# Editing a helical minibinder against Protein yippee-like

The target was Protein yippee-like, from bony vertebrates (Euteleostomi), and the chain used may represent one domain of it.

Target sequence: MVKMTKSKTFQAYLPNCHRTYSCVHCRAHLANHDELISKSFQGSQGRAYLFNSVVNVGCGPAEERVLLTGLHAVADIYCENCKTTLGWKYEHAFESSQKYKEGKFIIELAHMIKDNGWE

Starting binder, 85 residues: GYLYRIKRMLYENIGDLRLYADYLAQFADPRDIRIVRRKLDEAESKLERIDVDRMERRRIMRLFRVINNELYEILSMLREIERRQ

Structure prediction before any mutation:
Amino acid sequence: MVKMTKSKTFQAYLPNCHRTYSCVHCRAHLANHDELISKSFQGSQGRAYLFNSVVNVGCGPAEERVLLTGLHAVADIYCENCKTTLGWKYEHAFESSQKYKEGKFIIELAHMIKDNGWE
Amino acid sequence: GYLYRIKRMLYENIGDLRLYADYLAQFADPRDIRIVRRKLDEAESKLERIDVDRMERRRIMRLFRVINNELYEILSMLREIERRQ
């Protein structure tokens, strides 16, 4: 259907109805709001959000971190497109009771912008 | 600096404990979780008010220790909540 241009009724494919977070530097898509687990984190530059999954995000080497909840392997994460630092990822939790956090991503709000689908 | 590093580590632990609380909130008594979240908010507020550039180093370290002890208390509460599940 040719009249379904990127600016009209063809938005019914709903690619732009998702609320998305993008890299503040390069606007690469990082995460959907639907994947947000928690807004309650704090990073070095202020508030940070926890996501179940992300896109266009690379991981640095995992390093061991001793947290109050026990030993973890944590990796810095960065925007794959522009290489700006974003936050961190829980790679591994050595205590079995803490395994629920494995594979979750924390992105600092200072590095994100709300891009598509917001009011 | 060293003091900024400690402050960041305390924030990291606060966030980690919030994640634990959010996980337990799926099946724990909401009253217990509400108490934990309030204590985390109070600890975070204390931490935010520590000005590592303006306050005396000994006082900063003392406040860091107080906050860290509060986080250990919160962890104990979360482990007890989990044990009851």
């Amino acid at each position: 259907m040719v009249k379904m241009t990127k600016s009209k009724t063809f938005q019914a494919y709903l690619p732009n109805c998702h609320r998305t977070y993008s890299c503040v530097h390069c606007r690469a898509h990082l995460a959907n709001h639907d994947e947000l687990i928690s807004k309650s984190f704090q990073g070095s530059q202020g508030r940070a959000y926890l996501f179940n999954s992300v896109v266009n995000v690379g991981c640095g080497p995992a390093e061991e971190r001793v947290l109050l909840t026990g030993l973890h392997a944590v990796a810095d994460i960065y925007c794959e497109n522009c290489k700006t630092t974003l936050g961190w990822k829980y790679e591994h939790a050595f205590e079995s009771s803490q395994k629920y956090k494995e594979g979750k991503f924390i992105i600092e709000l200072a590095h994100m912008i709300k891009d598509n689908g917001w009011e | 600096g060293y003091l900024y590093r400690i402050k960041r580590m305390l924030y990291e632990n606060i966030g980690d404990l919030r994640l634990y609380a959010d996980y337990l909130a799926q099946f724990a008594d909401p009253r217990d979780i509400r108490i934990v979240r309030r204590k985390l908010d109070e600890a975070e507020s204390k931490l935010e008010r520590i000005d590592v550039d303006r306050m005396e180093r000994r006082r900063i370290m003392r406040l860091f220790r107080v906050i860290n002890n509060e986080l250990y208390e919160i962890l104990s509460m979360l482990r007890e909540i989990e044990r009851r599940q």

The site on the target combined exposed leucines (Leu67 and Leu68), a largely aromatic patch (Phe41, Leu50, Tyr90 and Tyr100), the basic residues Arg65 and Lys101, and a serine-rich loop. The binder met it mainly through helix 1, supported by helix 3.

All structures and binding effects described here were computed by a predictive model rather than measured. Each mutant was compared with the reference, meaning the best design up to that point.

## Asn13Glu

Introduced into binder helix 1, Asn13Glu improved the predicted affinity. Both side chains lay against target Leu67 and Leu68 and hydrogen-bonded to the Leu68 backbone. The contacts therefore did not explain the gain, which may have come from the added negative charge. This mutant became the reference.

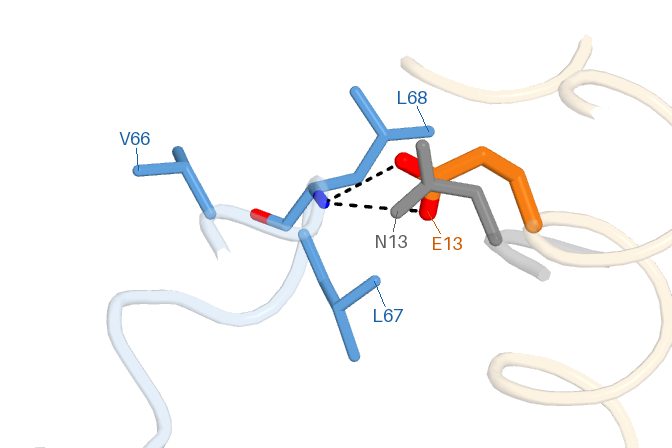
Asn13Glu beside target Val66, Leu67 and Leu68, with the old side chain gray, the new one orange and target residues blue. The close-ups each come from a single predicted structure, whose polar contacts are dashed; the description keeps to bonds found in a majority of the models.

## Glu13Lys

For Glu13Lys, predicted binding was far lower. Lysine still reached target Leu68 but lost Leu67 and the backbone hydrogen bond, while binder Leu19 left target Leu50. New contacts nearby apparently could not offset these losses and the charge reversal, and Glu13 stayed.

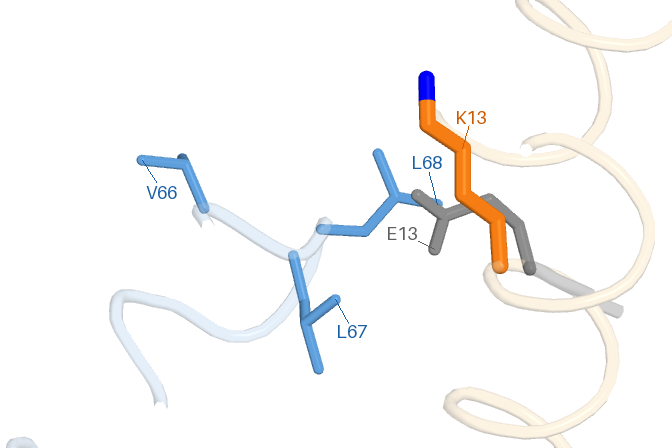
Glu13Lys near target Val66, Leu67 and Leu68.

## Leu19His

Modelled affinity after Leu19His stood far below that of the reference. Histidine kept this helix 1 position against target Leu50, Tyr100 and Lys101, but a polar ring probably suited that largely nonpolar surface poorly. Binder Asp22 also lost its hydrogen bond to target Ser38.

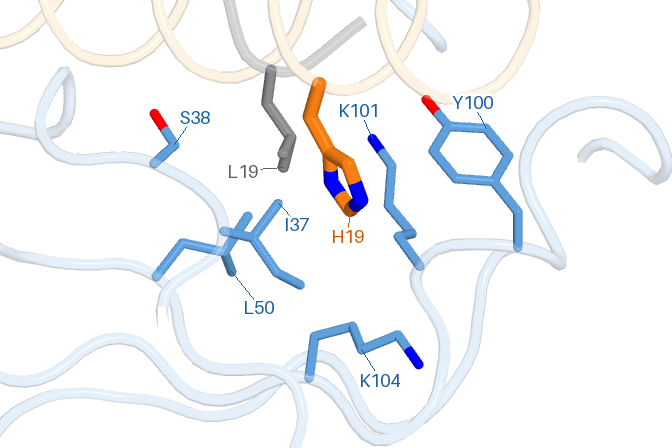
Leu19His among target residues including Leu50, Tyr100 and Lys101.

## Glu13Ile

Glu13Ile was predicted to weaken binding greatly. Isoleucine touched only target Leu68, and its hydrocarbon side chain could not replace the hydrogen bond. Packing by binder Leu71 on target Leu68 and binder Leu75 on target Thr69 also disappeared, suggesting a disturbance that reached helix 3.

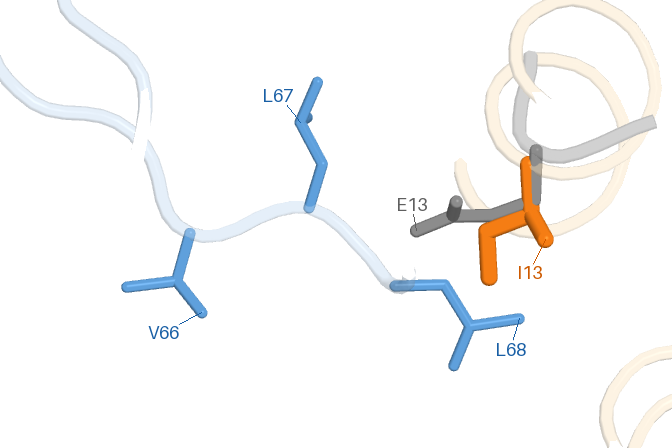
Glu13Ile with target Val66, Leu67 and Leu68.

## Glu13Leu

With Glu13Leu, computed affinity was severely compromised, and the binder could not be placed reliably on the target. Leucine might seem a natural partner for target Leu67 and Leu68, but like isoleucine it lacked the polar group that this position appeared to need.

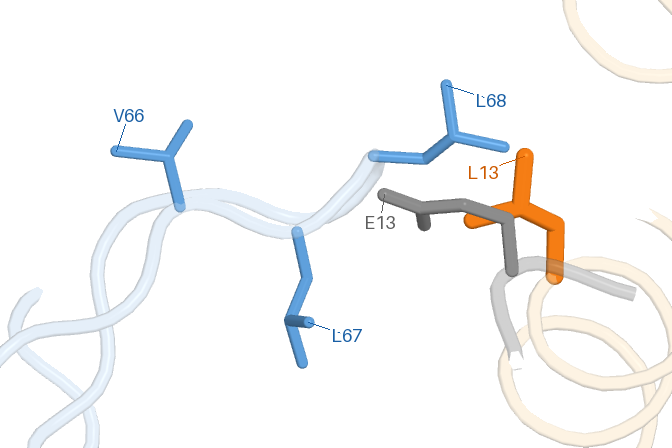
Glu13Leu alongside target Val66, Leu67 and Leu68.

## Glu13Gln

For Glu13Gln, predicted binding was lower. Glutamine preserved the packing against target Leu67 and Leu68 and the bond to the Leu68 backbone. Since it resembles glutamate in size but is neutral, like the original asparagine, the comparison suggested that charge helped beyond these contacts. Glu13 was retained.

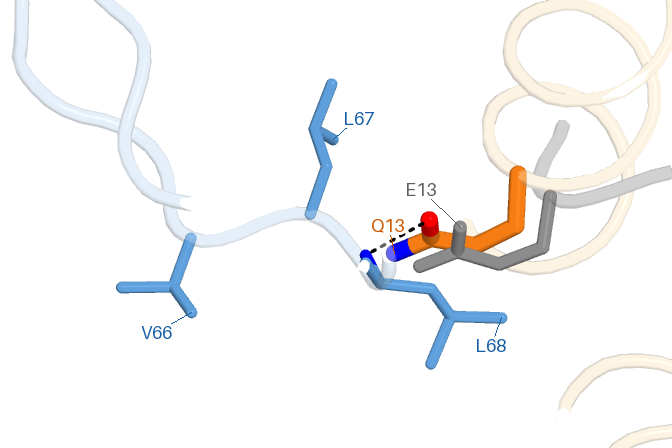
Glu13Gln next to target Val66, Leu67 and Leu68.

## Tyr23Ser

Expected affinity after Tyr23Ser fell far below that of the reference. The helix 1 tyrosine had rested against target Tyr100, and without it no dependable binding arrangement emerged. Serine was probably too small to replace the broad surface of an aromatic ring.

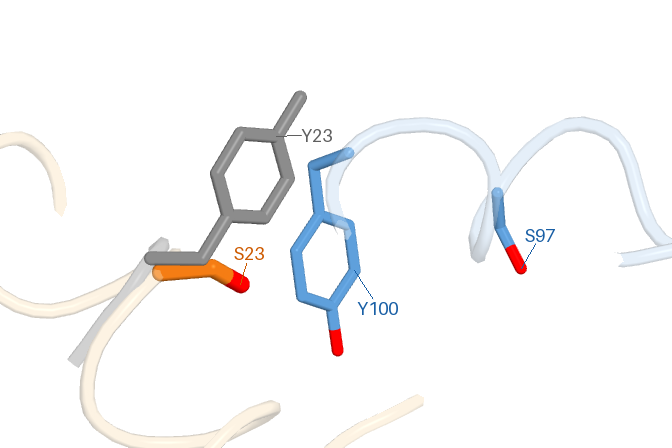
Tyr23Ser with target Ser97 and Tyr100.

## Leu19Asp

The prediction for Leu19Asp was much weaker binding. Leucine had covered target Leu50, Tyr100 and Lys101, whereas the mutant's placement was uncertain. Burying a carboxylate costs it favorable contact with water, so this result, together with the histidine mutant, pointed to a need for a hydrophobic side chain.

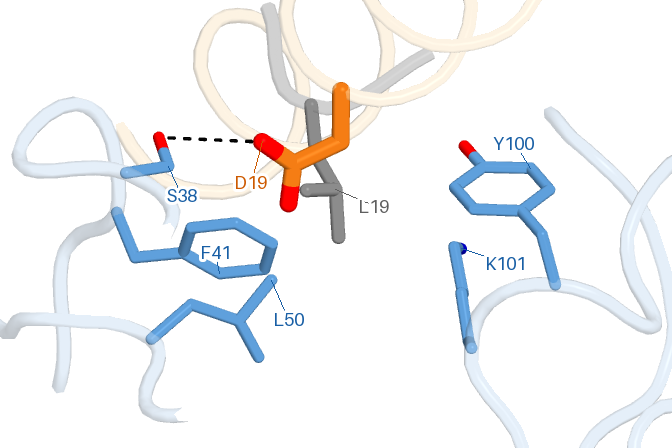
Leu19Asp amid target Ser38, Phe41, Leu50, Tyr100 and Lys101.

## Asp16Glu

Introduced into helix 1, Asp16Glu roughly conserved the predicted affinity. The longer acid kept the salt bridge to target Lys101, moved its hydrogen bond from Thr69 to Tyr90, and added packing against Phe41 and Tyr90. Meanwhile, binder Glu13 lost its contact with target Leu67 and its bond to the Leu68 backbone. Gains and losses may have cancelled, and Asp16 stayed.

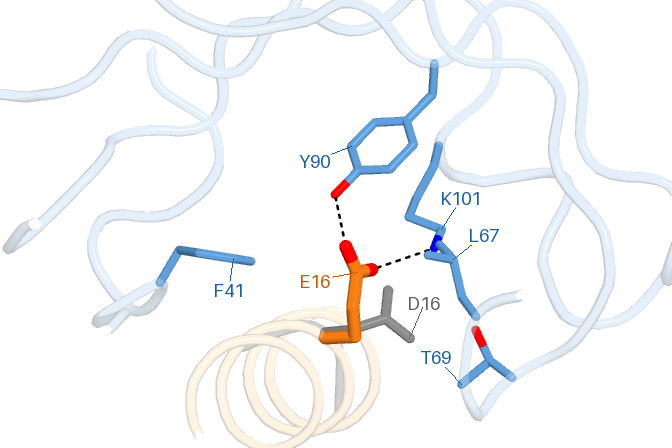
Asp16Glu with target Phe41, Leu67, Thr69, Tyr90 and Lys101.

## Arg8Glu

For Arg8Glu, modelled binding was higher. Both residues, early in helix 1, only grazed target Ser44, and binder Leu75 lost its contact with target Thr69, so direct contacts offered no explanation. A longer-range electrostatic effect was plausible, given the basic residues in the site. Glu8 joined Glu13 in the new reference.

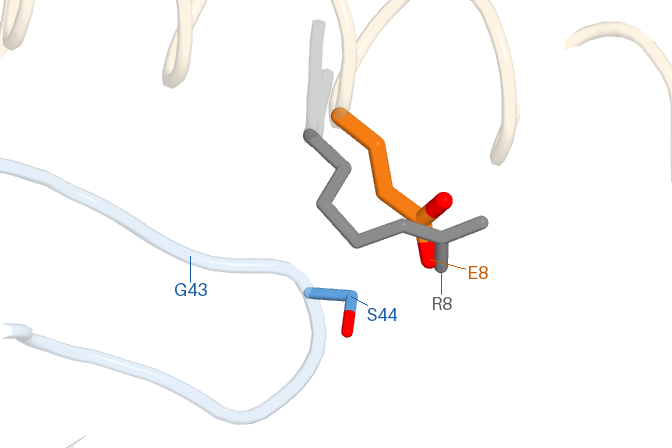
Arg8Glu near target Gly43 and Ser44.

## Glu82Gln

Predicted affinity after Glu82Gln stood about level with that of the reference. Near the end of helix 3, glutamine settled against target Ser97, which glutamate had scarcely reached. This peripheral contact seemed to add little, and the edit was not kept.

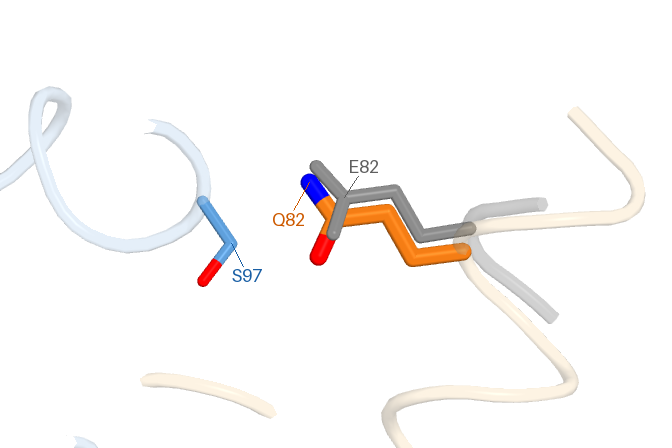
Glu82Gln beside target Ser97.

## Asp22Pro

Asp22Pro was expected to weaken binding sharply. Aspartate had hydrogen-bonded to target Ser38 and Ser40, and the mutant gave no trustworthy complex. Proline could not supply those bonds and, lacking a backbone amide hydrogen, may also have distorted helix 1. The two effects could not be separated.

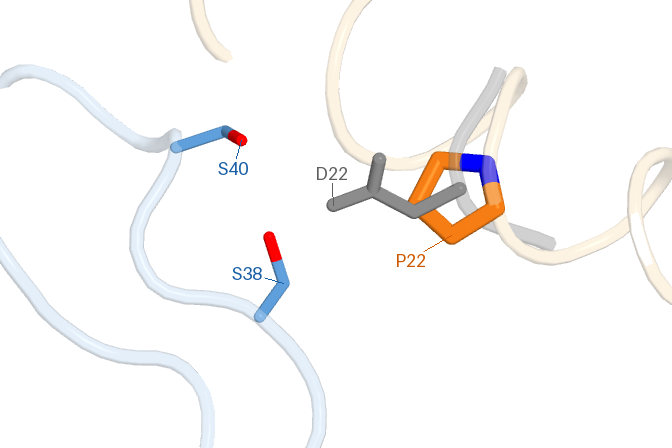
Asp22Pro laid onto the earlier design's pose, with target Ser38 and Ser40.

## Glu8Gln

With Glu8Gln, computed affinity was essentially conserved. Glutamine, too, only brushed target Ser44. Because a neutral residue served about as well as an acid, the earlier gain here probably owed more to removing arginine than to adding negative charge. The reference kept Glu8.

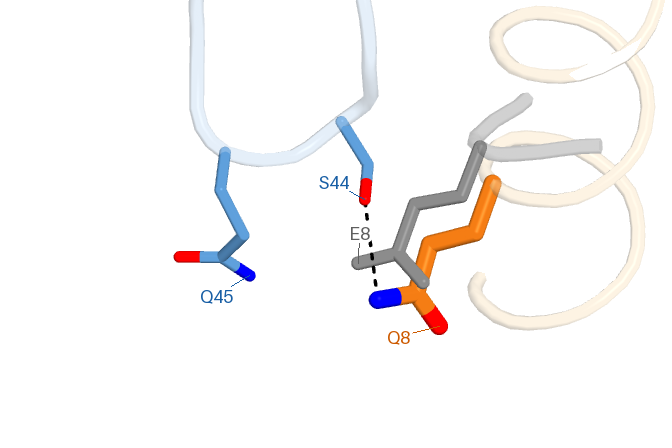
Glu8Gln near target Ser44 and Gln45.

## Gly15Ser

For Gly15Ser, predicted binding was lower. Glycine had made only faint contact with target Phe41 and Gln42, whereas serine pressed against Phe41 and hydrogen-bonded to the Gln42 backbone. The added contacts did not explain the decline, though a hydroxyl may have been costly to accommodate where helix 1 approached this loop. Gly15 stayed.

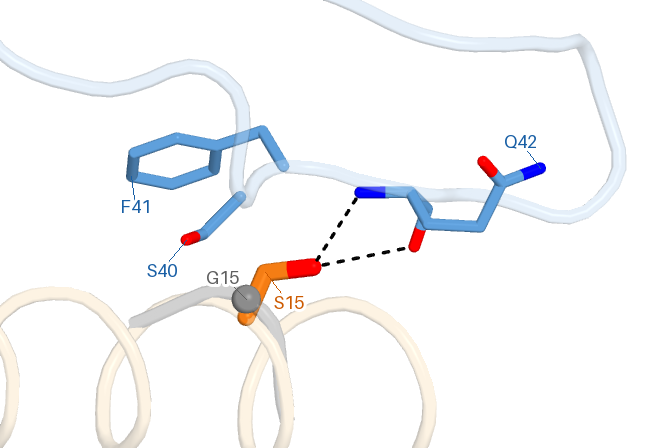
Gly15Ser with target Ser40, Phe41 and Gln42.

## Glu12Tyr

Modelled affinity after Glu12Tyr stood below that of the reference. The helix 1 glutamate had formed a salt bridge with target Arg65 and leaned on Leu67, while tyrosine lay against target Trp88 instead. The aromatic contact apparently did not repay the loss of the charge pair.

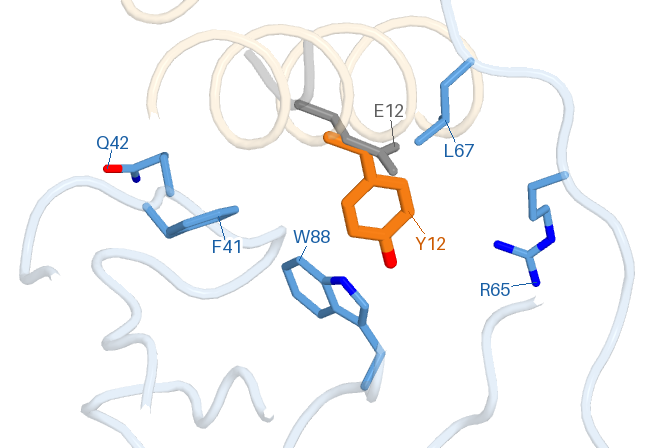
Glu12Tyr among target residues including Arg65, Leu67 and Trp88.

## Tyr20Met

Tyr20Met was predicted to weaken binding. Tyrosine had packed against target Tyr100 and hydrogen-bonded to it through the binder backbone, but methionine only skimmed Thr69, Gln98 and Tyr100. Binder Arg79 gained a salt bridge to target Glu95 and a bond to the Thr69 backbone, seemingly too little to make up for the ring.

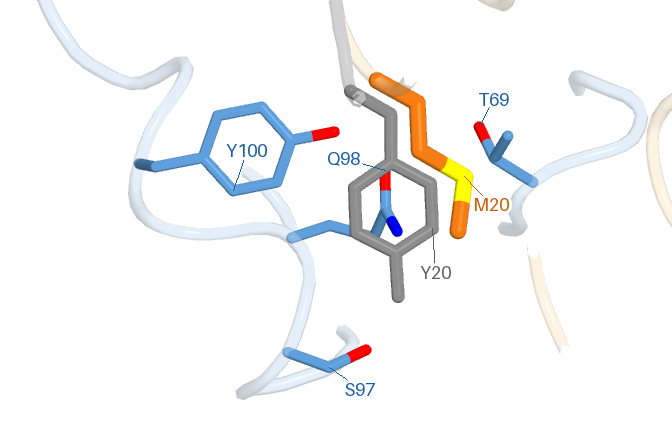
Tyr20Met with target Thr69, Ser97, Gln98 and Tyr100.

## Asp16Lys

Introduced into the binder, Asp16Lys severely compromised the predicted affinity, leaving no well-defined bound position. Aspartate had paired with target Lys101 and hydrogen-bonded to Thr69. Lysine probably turned that attraction into repulsion, consistent with the tolerance for glutamate here.

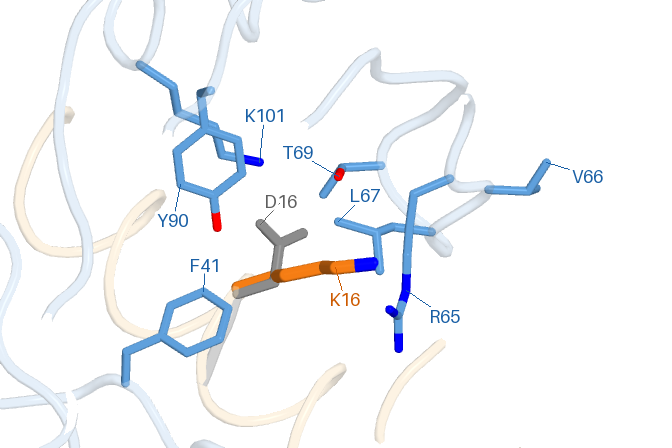
Asp16Lys laid onto the earlier design's pose, with target residues including Arg65, Thr69 and Lys101.

## The final design and what the target wants

The best design carried Arg8Glu and Asn13Glu, and its predicted binding was far better than that of the starting binder.

Final sequence: GYLYRIKEMLYEEIGDLRLYADYLAQFADPRDIRIVRRKLDEAESKLERIDVDRMERRRIMRLFRVINNELYEILSMLREIERRQ

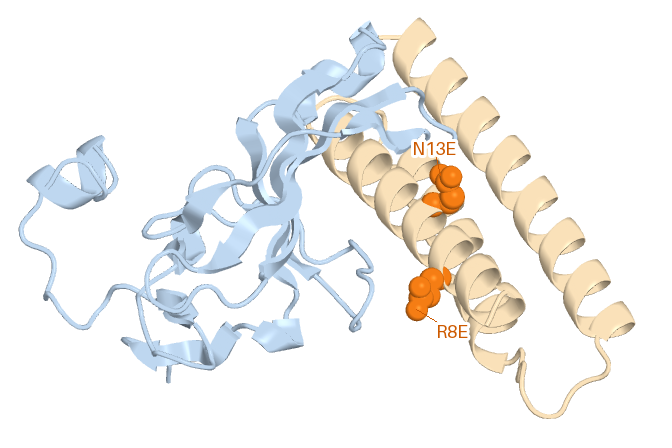
The whole final complex, with the target pale blue, the binder pale orange and the Arg8Glu and Asn13Glu side chains as orange spheres.

The predictions favored an interface carried by binder helix 1, with acids at position 12 for target Arg65 and position 16 for target Lys101. At position 13 they preferred glutamate, which bonded to the target backbone at Leu68. Binder Leu19 supplied hydrophobic packing, finally against target Phe41, Leu50 and Tyr90, while aromatic Tyr20 and Tyr23 met target Tyr100. Binder Asp22 engaged target Ser38 and Ser40, and glycine was preferred to serine at position 15. Helix 3 added Leu71, Tyr72 and Leu75 around target Leu68, although no edit tested them.

The predictions disfavored lysine at binder positions 13 and 16, arginine at 8, aliphatic residues at 13, polar or charged residues at 19, proline at 22, and loss of the ring at 20 or 23. Glutamate and glutamine served about equally at the peripheral positions 8 and 82.